The starting design is a 65-residue helical minibinder that sits against a bacterial peptidyl-prolyl cis-trans isomerase, mostly through its second and fourth helices and the loop after the fourth. All the structures and binding effects described here are computed, and none has been measured.

Target sequence: MTSHTHVATIKTNLGSIKVNLFALQAPKTVENFIGLADGSIEWTHPNRGPQPKGTPLYSGVIFHRIIPDFMIQGGDPTGTGMGGPGYNFGDEINQELTFNEPYKLAMANAGPGTNGSQWFITTVPTTWLFGKHTVFGDVVDPDSRKVVDKIQAVETGPGDKPMDDVVIESISVETV

Starting binder: ISEKVREMYEEVKDMPPEEGKDRIWDFMKENPEEIKASMLGKIMHEAKNPEDVMRRLKAYVEANQ

Folding the sequences together gives this model.
């Protein structure tokens, strides 16, 4: 039984998602997520340049890529899938945090050591992702799982982008 | 495409998809410049599963022969 260290509430226009975060297993990843969520980490917008300290990255960011029966993906400040926070950091693969169950929170990437700000929440077991994506959280709350399921079911267009934006309004984090 | 990417493709093209993806991942660790210099980063970012990685890689190499 893996113990989480924080609980994040991802408030969206379709409802709120409570996620458990595992800083003991993925310390840099969780620190990055929290710091981008509350703005305590300085970051650079790909198109607008360095952002003032205290600027939350995830507020107003969409889920730009949604694939039913796979995952919902967001966390790109540009909303295009090609953006990030202006830096990369290394992978944190831990055998305690796997893709064997649905509703895992993990980092998107473009190859080894390319973690930035983008992440996804799975809706099925995605075991082929293990070892390539840092798992750093999960959704166990049943009402939160219903919100994830509502998001995965939205109508999408080209590039799996929702026809109507699904927006992260804010992310707040509590230490357990 | 670079000679390194072409040689890696010849190595992986007949592998089972999961083994192929693992080799591509290791290639990118060995050649981090190729993440931005080629389509490998985008392929790994956008693919849904190992079969999709191999399909996208094949299309990429064939389009750039």
């Amino acid at each position: 039984m893996t113990s989480h260290t924080h609980v994040a509430t991802i408030k969206t226009n379709l409802g709120s998602i409570k996620v458990n975060l595992f800083a003991l297993q993925a310390p840099k990843t969780v620190e990055n997520f929290i710091g981008l969520a509350d703005g305590s980490i300085e970051w650079t917008h790909p198109n607008r340049g360095p952002q003032p300290k205290g600027t939350p990255l995830y507020s107003g960011v969409i889920f730009h890529r949604i694939i039913p029966d796979f995952m919902i993906q967001g966390g790109d400040p540009t909303g295009t899938g090609m953006g990030g926070p202006g830096y990369n950091f290394g992978d944190e693969i831990n055998q305690e945090l796997t893709f064997n169950e649905p509703y895992k929170l993990a980092m998107a990437n473009a190859g080894p050591g390319t973690n930035g700000s983008q992440w996804f929440i799975t809706t099925v077991p995605t075991t082929w992702l293990f070892g390539k994506h840092t798992v750093f959280g999960d959704v166990v709350d049943p009402d939160s799982r219903k919100v994830v399921d509502k998001i995965q079911a939205v109508e999408t267009g080209p590039g799996d982008k929702p026809m109507d934006d699904v927006v992260i309004e804010s992310i707040s984090v509590e230490t357990v | 495409i670079s000679e390194k990417v072409r040689e890696m493709y010849e190595e992986v093209k007949d592998m089972p998809p999961e083994e192929g993806k693992d080799r591509i991942w290791d290639f990118m660790k060995e050649n981090p410049e190729e993440i931005k210099a080629s389509m490998l980063g985008k392929i790994m970012h956008e693919a849904k599963n190992p079969e999709d990685v191999m399909r996208r890689l094949k299309a990429y190499v064939e389009a750039n022969q």

On binder helix 2, Trp25 lies against the target's Asn109, Gly111, Pro112 and Lys132, while Asp22 forms a salt bridge to that lysine. On helix 4, His45 hydrogen bonds to the target backbone at Gly81 and Asn109. Further along the binder, Lys48, Asn49 and Pro50 gather around target Trp128. Each candidate is built on the best design so far, called the reference, and compared with it.

Candidate 1 combines Trp25→Leu and His45→Phe, replacing the tryptophan that spans the target loop and the histidine that bonds to its backbone. It scores far below the reference, and no reliable binding pose emerges. Leucine covers less surface than an indole, and phenylalanine lacks histidine's hydrogen-bonding nitrogens, so either could be responsible.

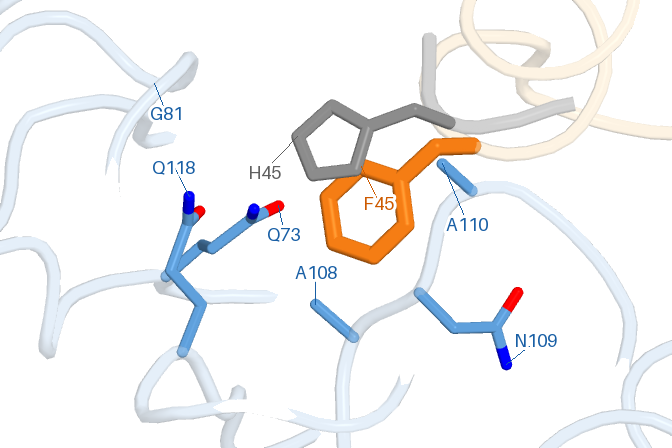
His45→Phe overlaid on the earlier pose, with the old side chain gray, the new one orange and target residues, including Gly81, Asn109 and Ala110, blue. Dashes in these pictures mark polar contacts in a single prediction; some don't hold up in repeat predictions, and the text doesn't count them.

Candidate 2 makes Lys21→Phe in helix 2, where the lysine rests against target Lys132, and Ala37→Glu in helix 3, which has no lasting target contact. This scores above the starting design and becomes the reference. Phe21 reaches both Trp128 and Lys132 of the target, although binder Ile35 loses target Thr114 and binder Lys48 loses its backbone hydrogen bond to Trp128. Removing a positive charge beside Lys132 may help, but the two replacements cannot be separated.

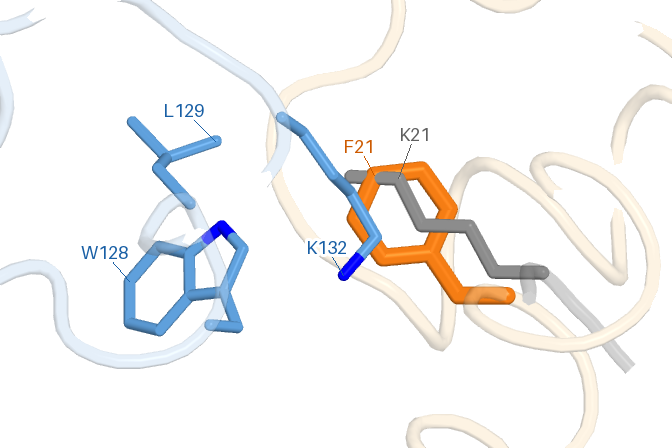
Lys21→Phe beside target Trp128, Leu129 and Lys132.

Next come Glu18→Tyr in helix 2 and Gly41→Met in helix 4. The glutamate leans on target Trp128, and the glycine just grazes target Ala110. The pair is predicted to be very harmful, leaving the binder without a dependable placement. One possibility is that there is too little room at position 41 for a long side chain.

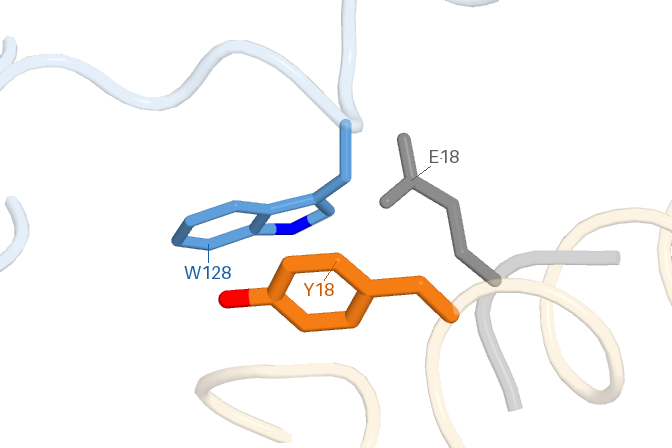
Glu18→Tyr next to target Trp128.

In candidate 4, Phe21→Arg and the loop replacement Asn49→Gly alter two residues that touch target Trp128, with Phe21 also meeting target Lys132. The result scores well below the reference, and its pose is uncertain. Arginine would put a positive charge back near Lys132, while glycine could loosen the binder's loop.

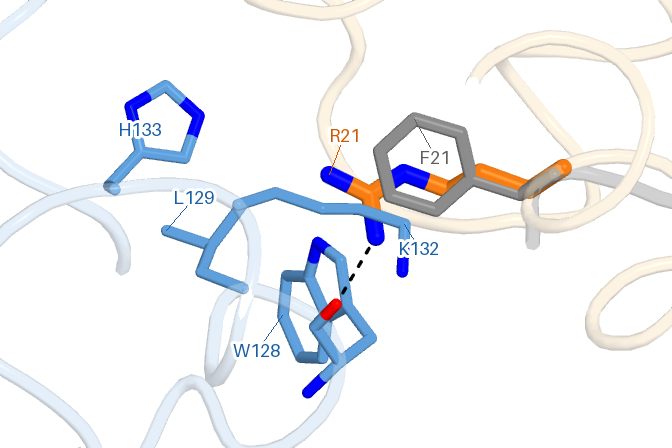
Phe21→Arg among target Trp128, Leu129, Lys132 and His133.

Candidate 5 changes helix 4 with Met44→Lys and Glu46→Leu. Met44 skims target residues 109 to 111, and Glu46 has a backbone hydrogen bond with target Arg65. It scores far lower than the reference. Lys44 only brushes target Asn109 and Ala110, and Leu46 keeps a faint contact with Arg65 but no hydrogen bond. Losing an acid near that arginine may be costly, as may placing an unpaired charge against the target loop.

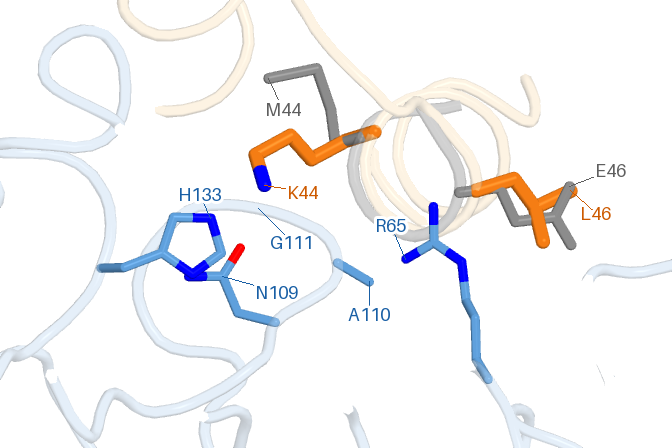
Met44→Lys and Glu46→Leu with target Arg65, Asn109, Ala110, Gly111 and His133.

Trp25→Tyr and Lys29→Trp make up candidate 6. Both original residues lie on target Pro112, one helical turn apart, with Trp25 extending across to target Lys132. Together the replacements are predicted to be strongly harmful. There is no trustworthy pose to inspect, but a smaller ring at 25 and a bulky one at 29 could each spoil the fit around the proline.

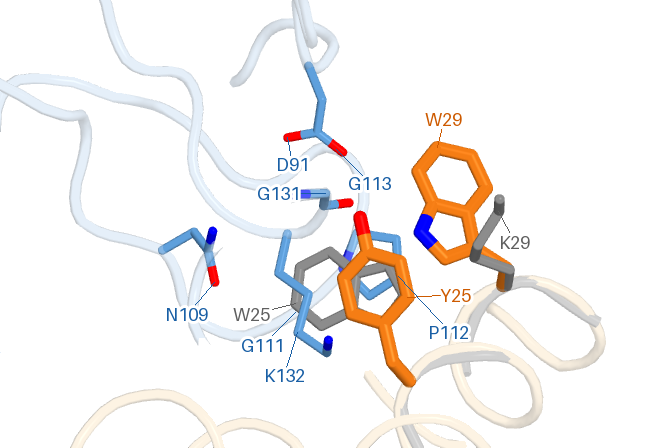
Trp25→Tyr and Lys29→Trp laid onto the earlier pose, near target Asn109, Gly111, Pro112 and Lys132.

Candidate 7 carries Glu18→Gln and Phe21→Asn, at two positions resting on target Trp128, the second also on Lys132. It scores about level with the reference, which is kept. Both new side chains make only glancing contacts, binder Ile35 regains target Thr114, and binder Trp25 slips off target Asn109. Apparently an aromatic ring at 21 is dispensable.

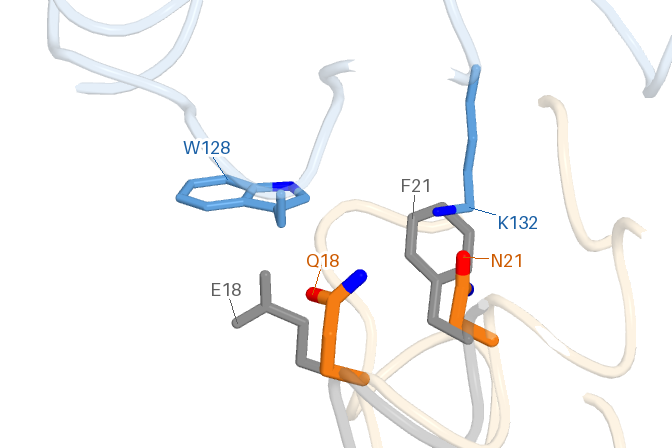
Phe21→Asn and Glu18→Gln facing target Trp128 and Lys132.

Candidate 8 pairs Phe21→Tyr, at the contact with target Trp128 and Lys132, with Gly41→Phe, where the glycine lightly meets target Ala110. This one scores far below the reference. Tyr21 keeps both partners and Phe41 presses on Ala110, but elsewhere Trp25 loses target Asn109, Met28 loses target Pro112, and His45 trades its bond to target Gly81 for a backbone hydrogen bond with target Arg65. Bulk at 41 probably pushes the binder out of register, which would also fit candidate 3.

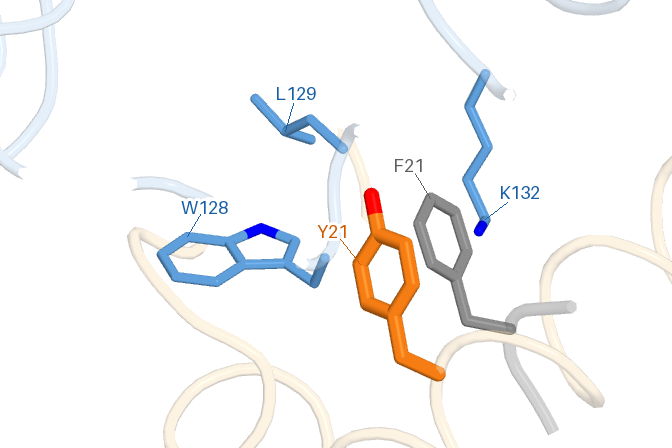
Phe21→Tyr alongside target Trp128, Leu129 and Lys132.

Met28→His and Lys29→Leu, in candidate 9, replace neighbors on helix 2 that both touch target Pro112. The combination is predicted to be very harmful, and the complex has no well-defined arrangement. Flexible, nonpolar methionine may suit the proline ring better than histidine does, though the leucine could also contribute.

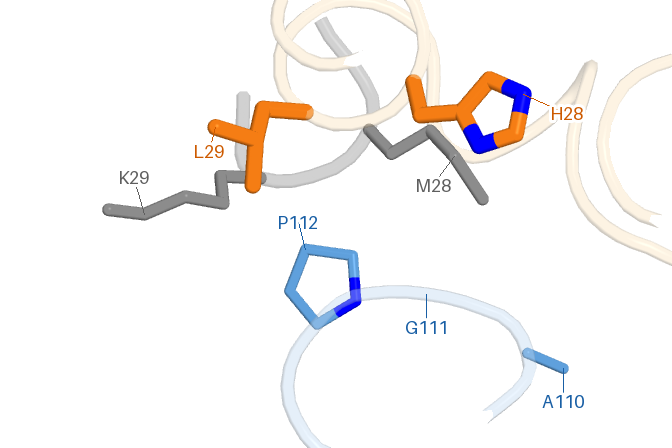
Met28→His and Lys29→Leu by target Ala110, Gly111 and Pro112.

Candidate 10 joins Lys29→Trp, at the contact with target Pro112, to Ala47→Leu, at a loop residue that scarcely reaches target Arg65. It scores a long way below the reference and gives no credible pose. Trp29 now appears in two poor candidates, which casts suspicion on it, but crowding by Leu47 is also plausible.

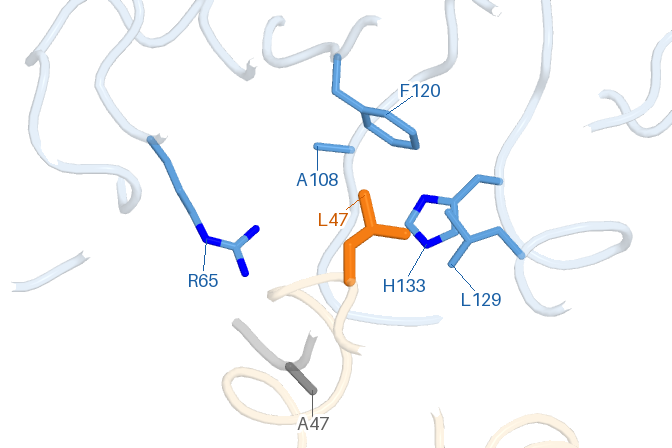
Ala47→Leu superimposed on the earlier pose, with target Arg65, Ala108, Phe120, Leu129 and His133.

Candidate 11 makes Phe21→Val and Lys48→Leu. In the reference, Phe21 touches target Trp128 and Lys132, while Lys48 lies along target Ile67 and forms a salt bridge with target Asp160. The predicted effect is strongly harmful. Val21 retains only Lys132, and Leu48 contacts target Ile67 and Phe70 but cannot pair with the aspartate. Binder Trp25 and His45 also lose contacts, including the bond to target Gly81, despite new ones to target Gln73 and Lys132 from helix 4. Since a small residue at 21 is tolerated in candidate 7, the missing salt bridge is a reasonable suspect.

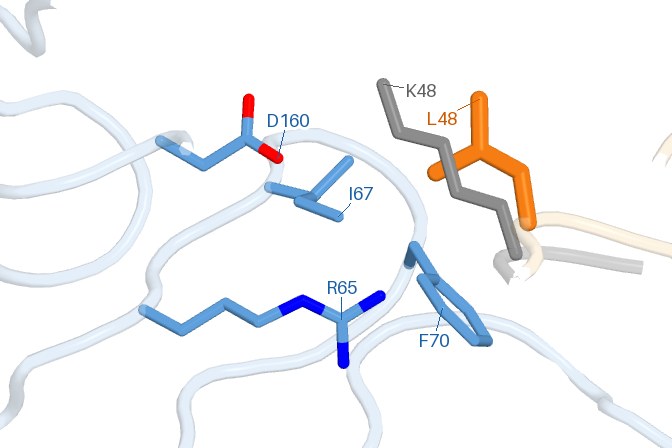
Lys48→Leu amid target Arg65, Ile67, Phe70 and Asp160.

With Phe21→Met and Met28→Ser, candidate 12 changes one residue on target Trp128 and Lys132 and another on target Pro112. It scores below the reference. Both new residues keep the same partners, so the contacts do not explain the drop, although serine offers the proline less nonpolar surface.

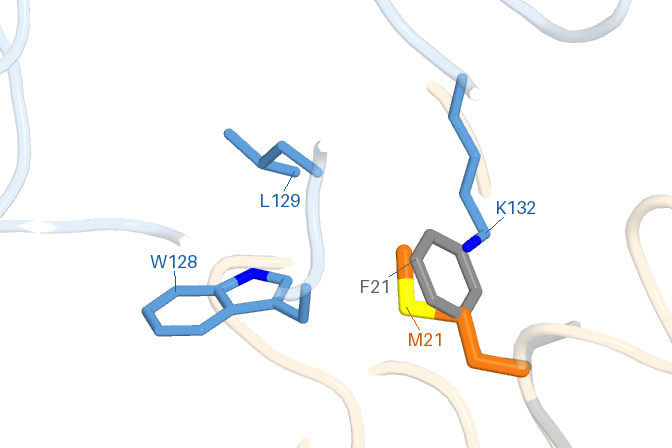
Phe21→Met near target Trp128, Leu129 and Lys132.

Candidate 13 combines Lys29→Leu, over target Pro112, with Pro50→Ser in helix 5, where the proline sits against target Trp128. These replacements are predicted to be highly harmful. Leu29 still meets Pro112, whereas Ser50 has no stable contact with the target. Proline stacks well on aromatic rings and stiffens the start of a helix, so its loss may matter, but Leu29 is also present in candidate 9 and cannot be cleared.

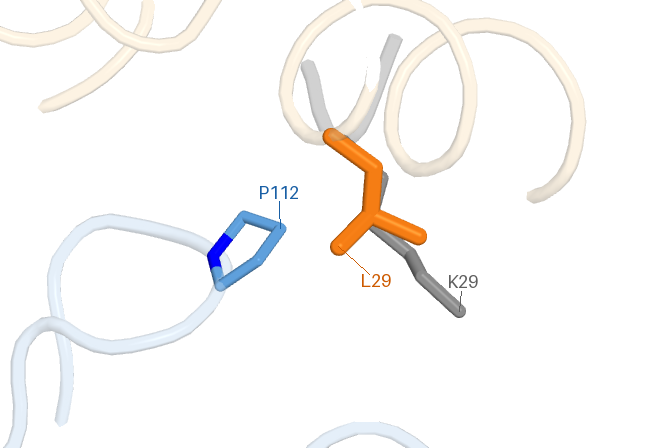
Lys29→Leu with target Pro112.

Candidate 14 introduces Pro17→Asp in helix 2 and Met39→Asp in helix 4, where neither original residue has a persistent target contact. It scores above the reference, and both replacements are carried forward. The aspartates also stay clear of the target, while binder Ile35 returns to target Thr114. Direct contacts offer little explanation; an effect on helix stability or overall charge is possible.

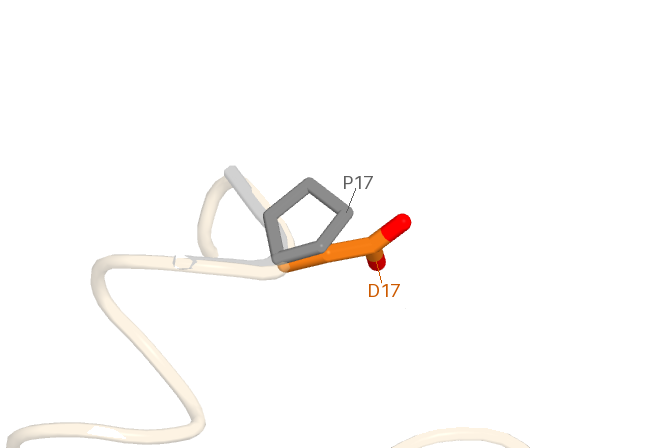
Pro17→Asp, with no target residue near enough to show.

Phe21→Leu and Asn49→Asp follow in candidate 15. Both old side chains touch target Trp128, and the phenylalanine also touches target Lys132. The pair is predicted to be harmless but no real gain, so the reference stands. Leu21 keeps only Lys132, and Asp49 stays on Trp128, probably because it is so close to asparagine in shape.

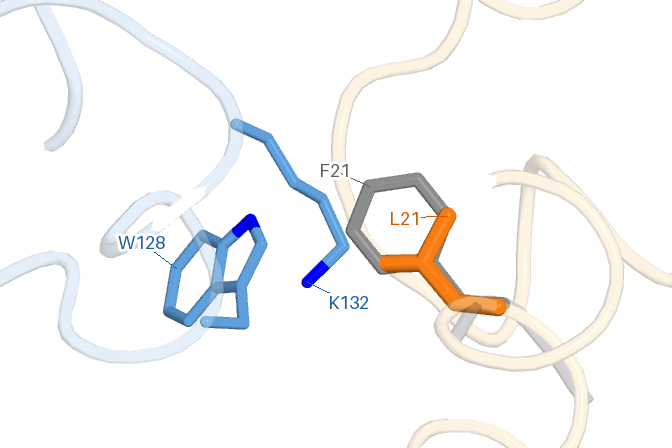
Phe21→Leu opposite target Trp128 and Lys132.

Candidate 16 applies Glu18→Gly and Phe21→Tyr to the two helix 2 residues lying on target Trp128. It scores neither clearly above nor below the reference and is not adopted. Gly18 gives up its contact, while Tyr21 holds target Trp128 and Lys132. The side chain at 18 seems to matter little, and the tolerance of tyrosine here points to Phe41 as the likelier problem in candidate 8.

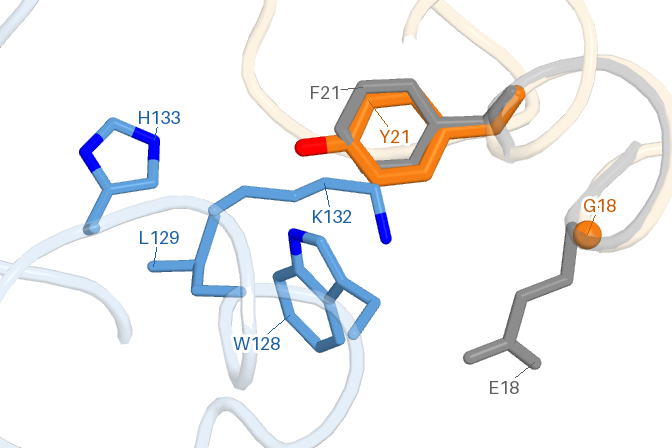
Phe21→Tyr and Glu18→Gly with target Trp128, Leu129, Lys132 and His133.

Candidate 17 makes Ile1→Met, at a terminus with no regular target contact, and Met44→Ala, where the methionine skims target Asn109, Ala110 and Gly111. This is predicted to be helpful, and it becomes the reference. Ala44 settles against Ala110 and binder Met28 gains Gly111, although binder Phe21 leaves target Trp128. A shorter side chain plausibly lets helix 4 fit the loop more snugly, but a contribution from Met1 is not excluded.

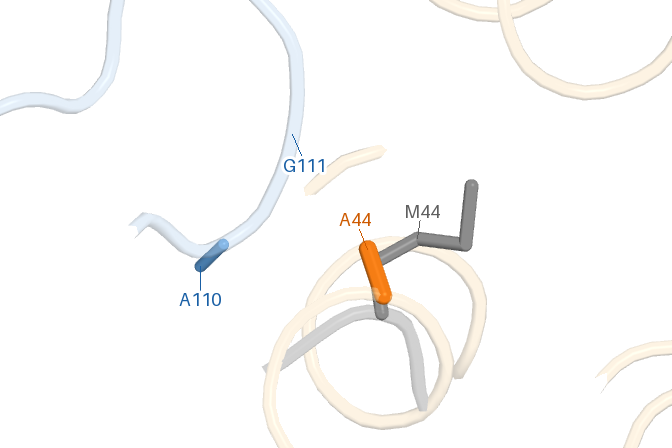
Met44→Ala beside target Ala110 and Gly111.

In candidate 18, Trp25→Phe replaces the ring covering target Asn109, Gly111, Pro112 and Lys132, and Asn49→Phe replaces a contact with target Trp128. It scores far below the reference, with no convincing pose. Phenylalanine may be too small for the first site, too large for the second, or both.

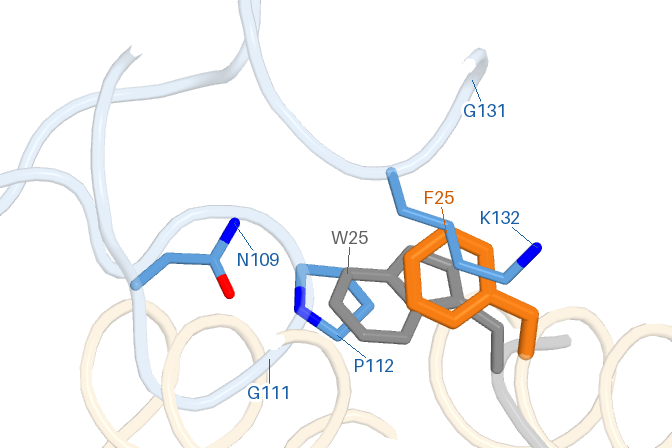
Trp25→Phe placed on the earlier pose, with target Asn109, Gly111, Pro112, Gly131 and Lys132.

The best design overall is candidate 17, which carries Ile1→Met, Pro17→Asp, Lys21→Phe, Ala37→Glu, Met39→Asp and Met44→Ala. It scores far above the starting design, and its interface is predicted with confidence.

Final binder: MSEKVREMYEEVKDMPDEEGFDRIWDFMKENPEEIKESDLGKIAHEAKNPEDVMRRLKAYVEANQ

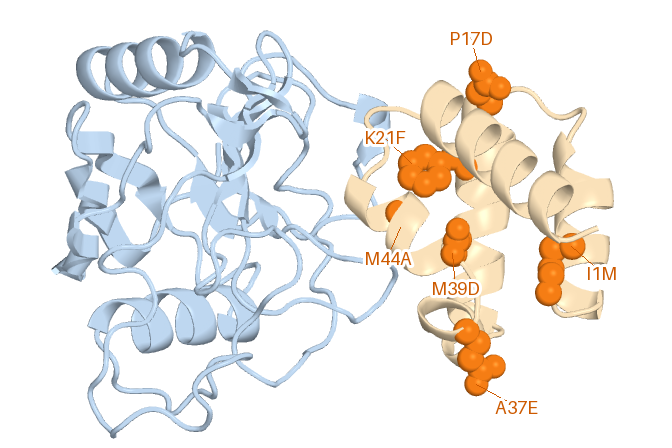
The final complex, with the target pale blue, the binder pale orange and side chains that differ from the start as orange spheres.

For this target, the predictions favor a binder that closely follows the loop from Asn109 to Pro112. On the binder, that means tryptophan at 25 for broad coverage, methionine at 28 and lysine at 29 over the proline, histidine at 45 for backbone hydrogen bonds, and small residues at 41 and 44. Around this center, they favor keeping Asp22 paired with target Lys132, Glu46 by target Arg65, Lys48 paired with target Asp160, and Pro50 with asparagine or aspartate at 49 against target Trp128.

Binder positions 18 and 21 look more forgiving, with several uncharged residues accepted at 21, and added acids away from the interface accompany two of the gains. Because the replacements all come in pairs, each single-position preference remains an inference. With that caution, the predictions argue against shrinking Trp25, adding bulk at 41, placing a positive charge at 21 or 44, or exchanging the polar residues at 29, 45, 46 and 48 for hydrophobic ones.